# Side-chain swaps in a minibinder against YedF

The target was the sulfurtransferase-like selenium metabolism protein YedF from Arcobacteraceae.

Target sequence: MEEKATRKLFSNKTYEKRQTIMQQDTKDKTVFLKSDKIGEGELGSMLIRGFLKAMVEQEKLPSKIICVNSAVLLTTTNDENDDALIALKDLQSKGVEIFSCGTCLDFYEKRDDLKVGVAGNAMDTIQTLLNTNTVTL

Starting binder sequence: GETYTSSMKEPHELTYKGGATVRIMKLEKNTLMVVATIGNRSYIVIYEAKNLIVTVDEDKKKDIVTVTITDEDGDKIIMTLDLNTKEVEIEIIQ

A model of the two together, with the target as the first chain:
């Protein structure tokens, strides 16, 4: 078997422009977030933030995070110090693709408020969930 | 081939023989993310610059896909996917 690594290596580049190049083993792991909490209340809010922060520190990262329902509030918060937003931005900078449900963004009137990731749609979401190894929090 | 600019409004995904994919998305006003997946690996470029242009060309005789990301200064990143060997080369041109 001969899948070979890239010959033009990951090189960090210019401080005048930002060009980031990464290579990762494909795990086809998708994290599916259905809520801005794990469970209810203040503890639920702390838990989603704690797990996202811990995810940033892992050697193996998901390829995608998909946010639906109230989870889109995490990607659209105006609180730039929100630990969930910070973690999600850090994950994106490490090559994780982050999607927020477009219909959900419209429901919360947050379509123009994304601070991380891009809008996604239901067809692509279902296709991803059916074709990758999905975990949910 | 296909051409995308930094004014794109939604993600695009291109699929090639053998299951290789190239995904192109705008992260914010001057930042694009390109993800090439082939074999068991993903190759990610995040490029922040003004007026980025991405071109994707497929040479069906050689089974090579070339993704070129060019900024307004003429600097580029070129990703070359060999669909048969599943090798990817990435060049930075400044």

All structures and effects described here are predictions from a structural model and have not been verified by experiment.

## Candidate 1: I77H

Binder Ile77, on strand 8, packed against target Gln19 and Ile21. For its swap to histidine, the predicted binding verdict was unfavorable, and the starting design remained the parent. His77 reached the same residues, so the contacts alone did not explain the loss. A polar ring may suit the greasy side chain of target Ile21 less well than an aliphatic group does.

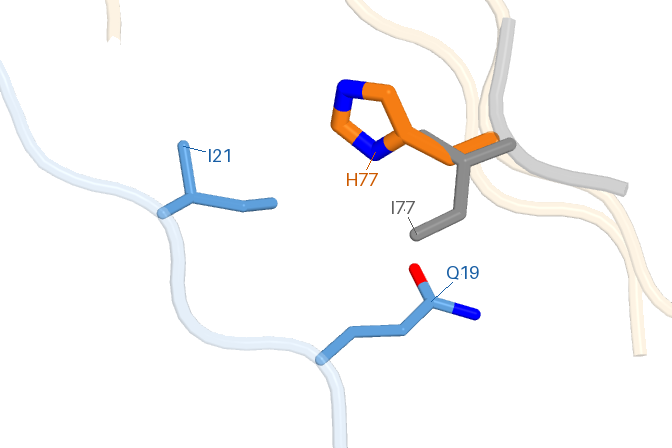
I77H beside target Gln19 and Ile21, with the old side chain gray, the new one orange and target residues blue, as in all close-ups. Only one of the repeated predictions is pictured each time, with dashes for its possible hydrogen bonds; the discussion ignores those that don't recur across predictions.

## Candidate 2: Y47E

Binder Tyr47, on strand 5, hydrogen-bonded to target Gln19 and packed against it. The model's reading of Y47E was a probable loss in affinity, and the swap was dropped. Glu47 still touched Gln19 but made no hydrogen bond, and the pose shifted. Binder Ile46 lost target Met22, while binder Ile44 gained target Gly95 and binder Glu28 paired with target Lys89. These additions apparently did not make up for the tyrosine's reach and broad ring.

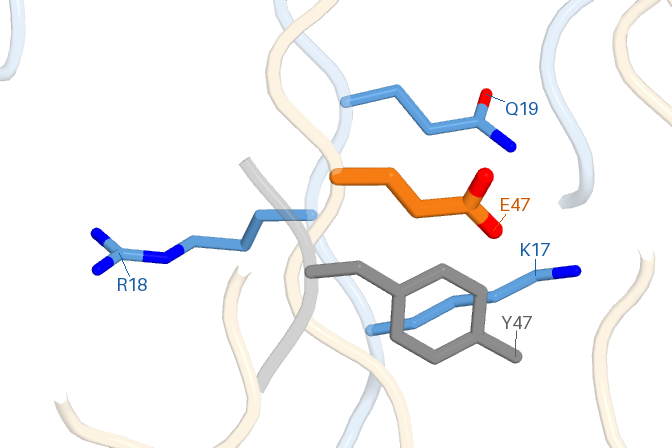
Y47E with target Lys17, Arg18 and Gln19.

## Candidate 3: L27D

Binder Leu27, on strand 3, rested against Gln92 in a target helix. L27D was flagged for a large predicted affinity loss and was discarded. No reliable pose emerged, so new contacts could not be assigned. Aspartate is short, charged and costly to strip of water, which probably made it a poor substitute for leucine's nonpolar surface.

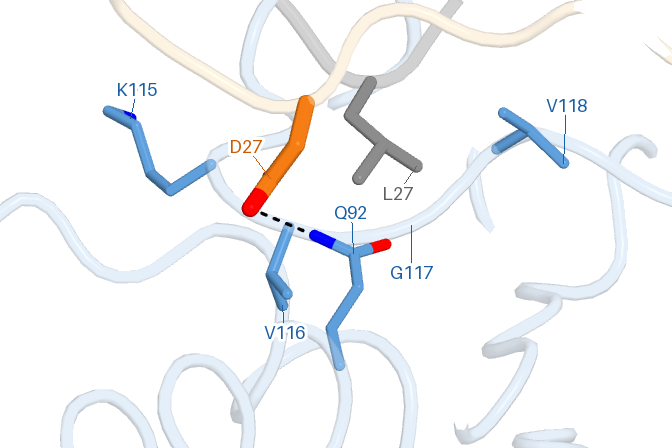
L27D with target Gln92, Lys115, Val116, Gly117 and Val118.

## Candidate 4: I44E

Binder Ile44, on strand 5, hydrogen-bonded backbone to backbone with target Met22 and packed against Met22 and Gln24. The computed verdict on I44E was strongly unfavorable, leaving the parent unchanged. The model could not place this candidate on the target with confidence. The swap likely put a charge where nonpolar packing was needed, and it removed a branched residue that favors strand structure.

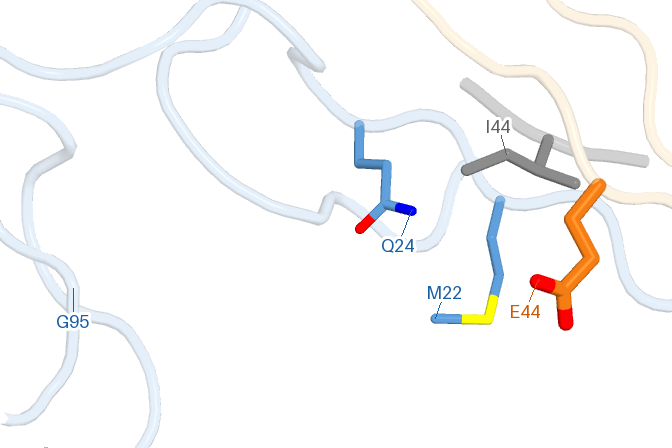
I44E with target Met22, Gln24 and Gly95.

## Candidate 5: S42R

Binder Ser42, also on strand 5, engaged the target only through backbone hydrogen bonding with Gln24. S42R read as a large probable gain in predicted affinity, and this candidate became the parent.

Arg42 kept the backbone pairing and added a side-chain hydrogen bond to target Gln24. It also packed against target Thr26 and Ser63, hydrogen-bonded to the Gly95 backbone and formed a salt bridge with Glu97. Elsewhere, binder Glu28 came to touch target Lys115, and binder Ile44 met target Gly95. Arginine's length and charged, hydrogen-donating tip probably let it use a polar site beyond serine's reach.

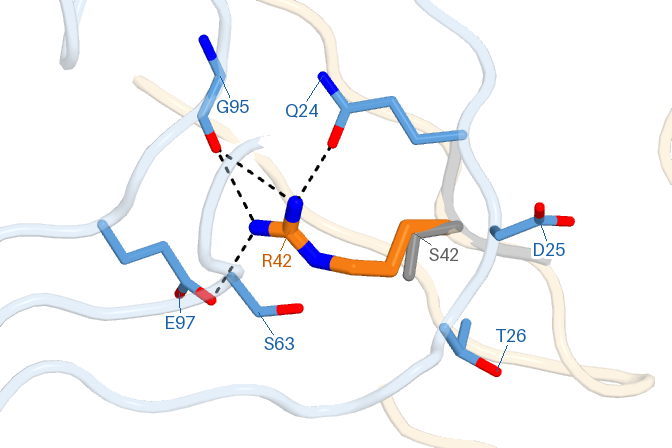
S42R with target Gln24, Asp25, Thr26, Ser63, Gly95 and Glu97.

## Candidate 6: I77V

In the parent, binder Ile77 lay against target Gln19 and Ile21. The model flagged I77V as likely to leave affinity unchanged, and isoleucine was retained. The shorter valine kept Gln19 but no longer packed on Ile21. Together with the histidine result, this suggested that aliphatic character mattered more here than contact with Ile21 itself.

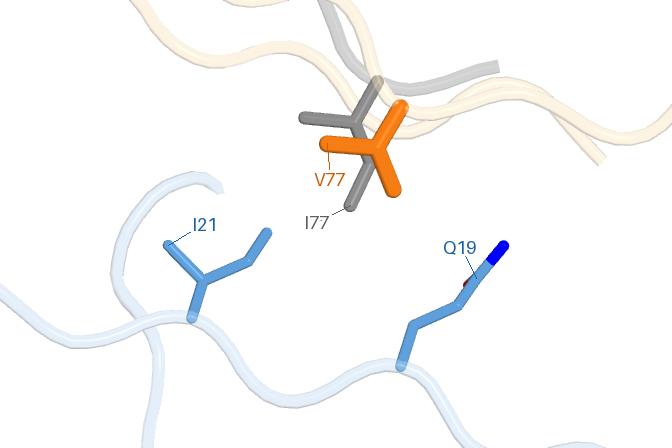
I77V with target Gln19 and Ile21.

## Candidate 7: I92V

Binder Ile92, on strand 9, packed against target Ile21. For I92V, the predicted binding verdict was neutral, and the parent stood. Val92 only grazed target Gln19 and Ile21. The lost packing seemed dispensable, perhaps because binder Ile77 and Ile90 also covered target Ile21.

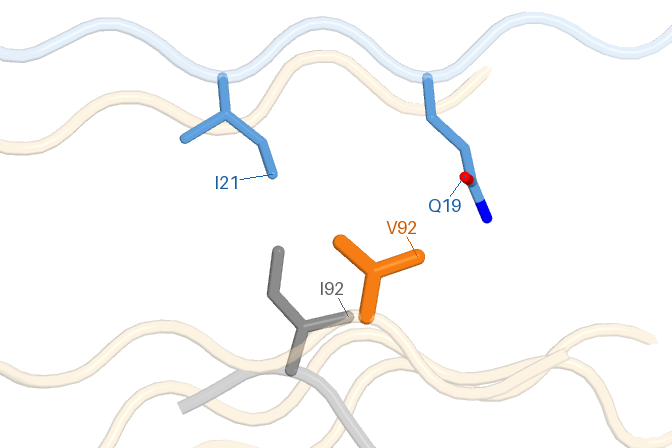
I92V with target Gln19 and Ile21.

## Candidate 8: E13K

Binder Glu13, on strand 2, had no persistent contact with the target. The model's reading of E13K was a probable gain in affinity, and the swap was carried forward alongside S42R.

The new lysine formed a salt bridge with Asp124 in a target helix. Binder Arg23 also paired with Asp124 and no longer sat close to the like charge of target Lys64. Binder Met33 gained packing on target Glu97, while binder Met25 lost target Phe99. Reversing the charge near an acidic residue probably helped both directly and by letting Arg23 settle more favorably.

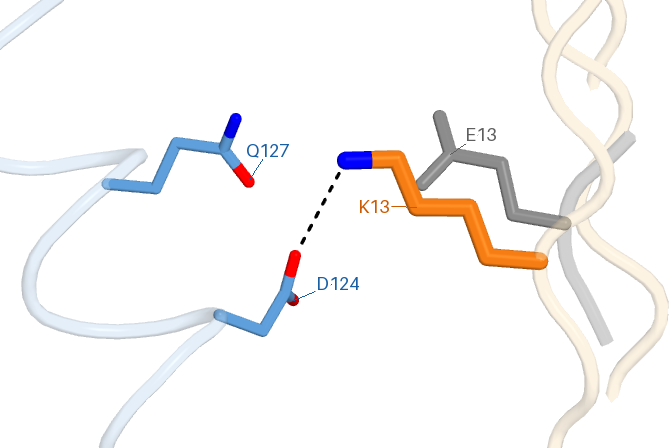
E13K with target Asp124 and Gln127.

## Candidate 9: I92V

Binder Ile92 still packed on target Ile21 when the valine swap was repeated in the S42R/E13K parent. No real change in predicted affinity was flagged, and the swap was not kept. Val92 again made only glancing contact with target Gln19 and Ile21, so this tolerance held in both backgrounds.

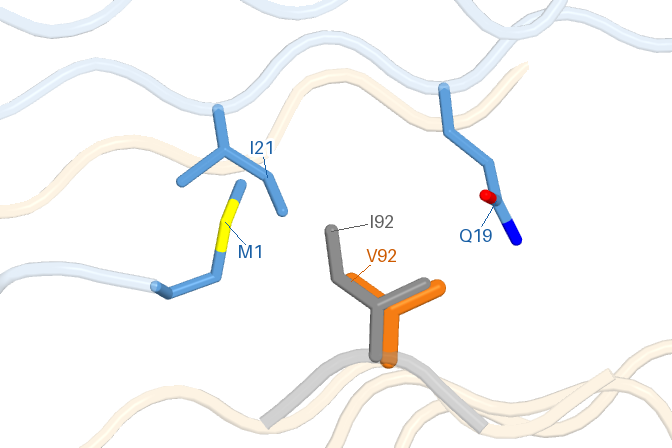
I92V with target Met1, Gln19 and Ile21.

## Candidate 10: R41K

Binder Arg41, on strand 5, lay against target Gln23. The computed binding verdict on R41K was neutral, so arginine stayed. Lys41 gave up that packing and formed a salt bridge with target Asp25. The exchange may have been roughly even, since ion pairs open to water often add little.

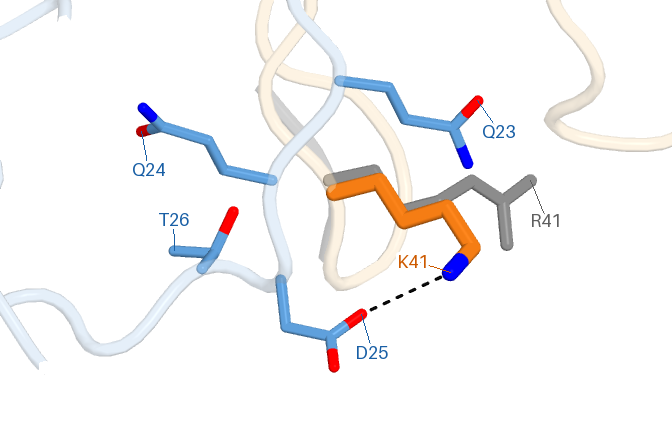
R41K with target Gln23, Gln24, Asp25 and Thr26.

## Candidate 11: I44E

Binder Ile44 now packed against target Gly95 as well as Met22 and Gln24, while pairing with the Met22 backbone. In this parent, I44E read as a large probable loss in modelled affinity and was rejected. Once more, no dependable pose was found. The contacts added by binder Arg42 and Lys13 did not rescue the glutamate, which suggested that nonpolar packing here was central to the interface.

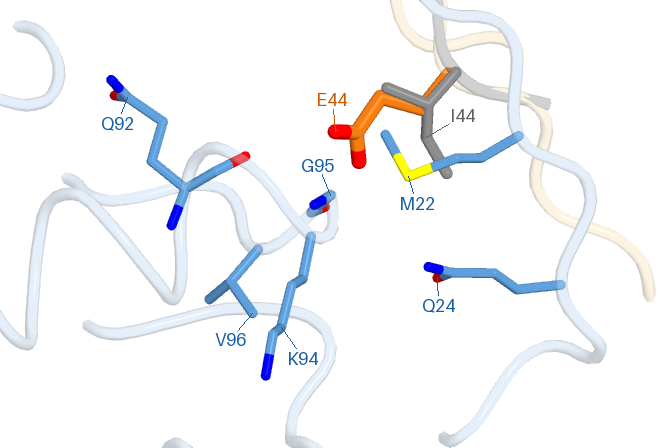
I44E overlaid on the parent's pose, with target Met22, Gln24, Gln92, Lys94, Gly95 and Val96.

## Candidate 12: N40G

Binder Asn40, in the loop before strand 5, hydrogen-bonded through its backbone to target Thr26. N40G was flagged as having little predicted effect on affinity and was not adopted. Gly40 preserved the same bonding, presumably because it required only main-chain atoms.

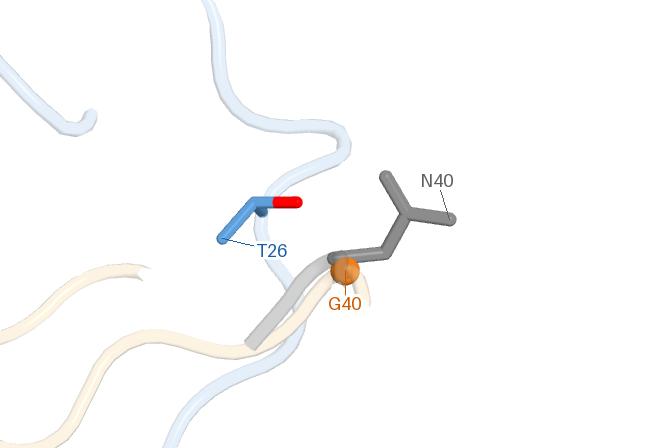
N40G with target Thr26.

## Candidate 13: I38L

Binder Ile38, on strand 4, made no lasting contact with the target. For I38L, the predicted binding verdict was neutral, and the parent was kept. Leu38 likewise stayed clear of the target, as expected for a conservative swap outside the interface. Binder Glu28 gained a salt bridge with target Lys89, and binder Arg41 a hydrogen bond to target Gln23, without evident benefit.

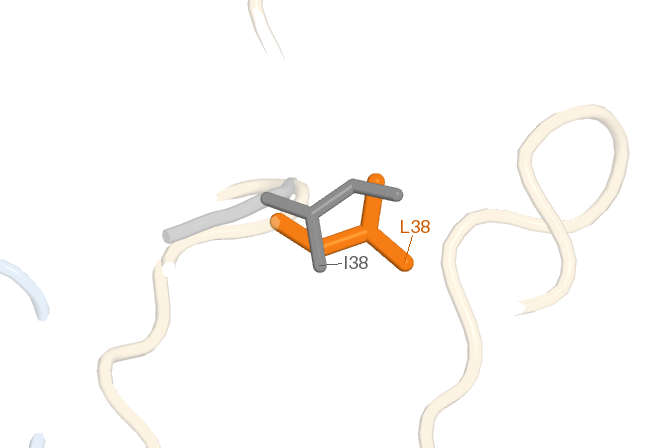
I38L, with no target residue close enough to be drawn.

## Candidate 14: R42S

Binder Arg42 engaged target Gln24, Thr26, Ser63, Gly95 and Glu97, and R42S restored the starting residue. The model's reading was a large probable loss in affinity, so arginine was retained. Ser42 kept only the backbone pairing with Gln24. New packing of binder Tyr43 on target Leu9 and binder Ile92 on target Phe10 did not compensate. The reversal indicated that the arginine side chain remained important with E13K present.

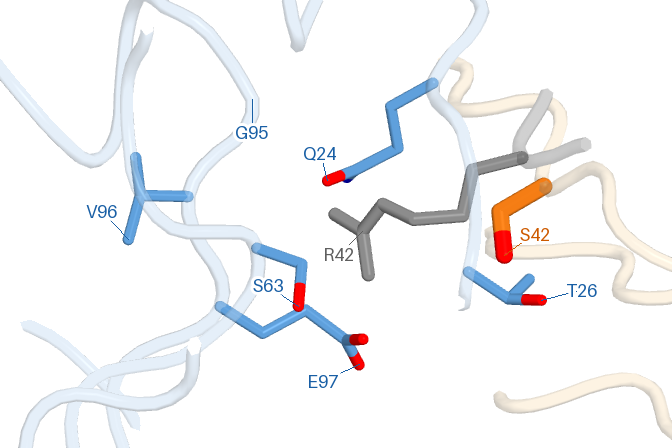
R42S with target Gln24, Thr26, Ser63, Gly95, Val96 and Glu97.

## Candidate 15: Y43F

Binder Tyr43, on strand 5, packed against target Gln23. Y43F was flagged as making no real difference to predicted affinity, and tyrosine stayed. Phe43 packed in the same place, suggesting that the ring supplied the contact and the hydroxyl added little.

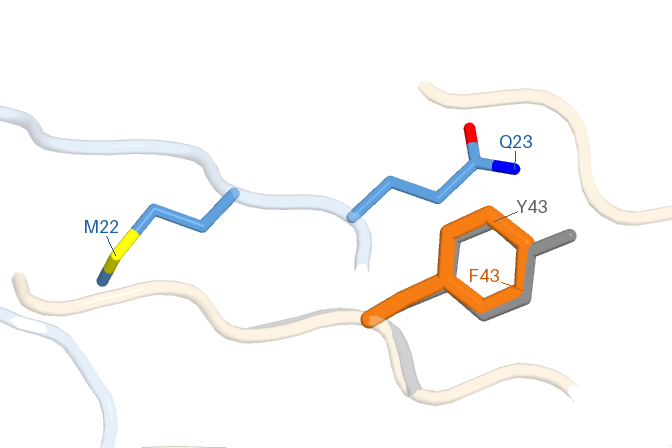
Y43F with target Met22 and Gln23.

## Candidate 16: M25Y

Binder Met25, on strand 3, packed against target Glu97 and Val118. The computed binding verdict on M25Y was unfavorable, and the swap was dropped. Tyr25 kept that packing, reached target Phe99 and hydrogen-bonded to Glu97. However, binder Arg23 lost its salt bridge with target Asp124, and binder Met33 lost target Glu97. The rigid ring probably crowded its neighbors, undoing contacts that had appeared with E13K.

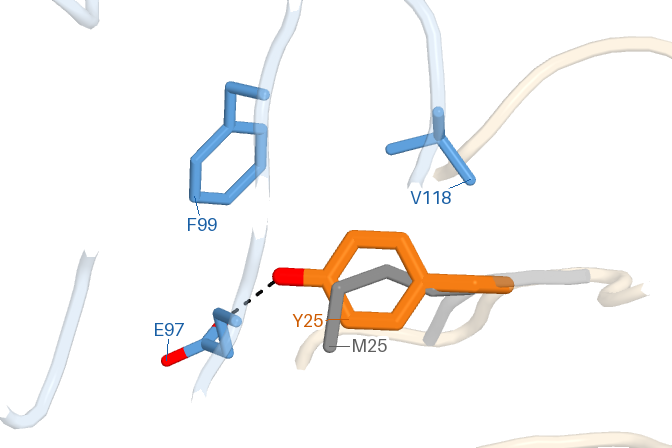
M25Y with target Glu97, Phe99 and Val118.

## Final design

The best design overall carried E13K/S42R. Its predicted binding was far better than that of the starting design, and its interface was modelled with confidence.

Final binder sequence: GETYTSSMKEPHKLTYKGGATVRIMKLEKNTLMVVATIGNRRYIVIYEAKNLIVTVDEDKKKDIVTVTITDEDGDKIIMTLDLNTKEVEIEIIQ

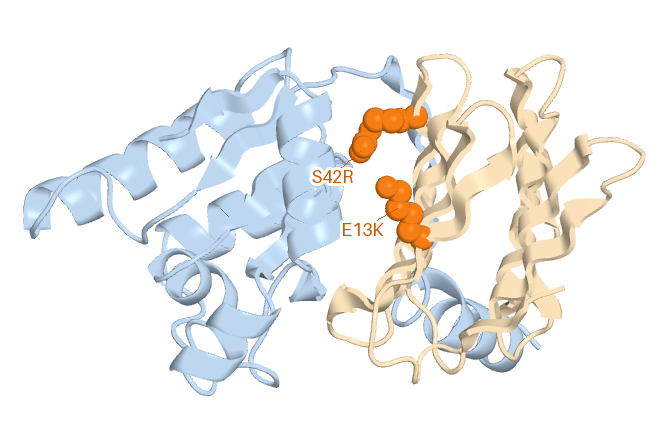
The final complex, with the target pale blue, the binder pale orange and the side chains that differ from the start as orange spheres.

## What the predictions favored against YedF

The modelled interface was built on strand pairing, with binder residues 40, 42, 44, 46 and 48 bonded to the backbone of target Thr26, Gln24, Met22, Thr20 and Arg18. On that framework, the predictions most strongly favored arginine at binder position 42, reaching target Gly95 and Glu97, and nonpolar side chains at 44 and 27, against target Met22 and Gln92. They also favored lysine at binder position 13 opposite target Asp124, tyrosine at 47 against target Gln19, an aliphatic residue at 77 and flexible methionine at 25.

Binder Asp71, Asp73 and Asp75 paired with target Lys17, but their contribution was not tested. Conservative swaps at binder positions 38, 41, 43 and 92 were tolerated, as was glycine at 40.

The predictions argued against acidic residues at binder positions 27, 44 and 47, serine at 42, histidine at 77 and tyrosine at 25. Added contacts were not enough on their own, particularly when they came at the expense of those made by neighboring residues.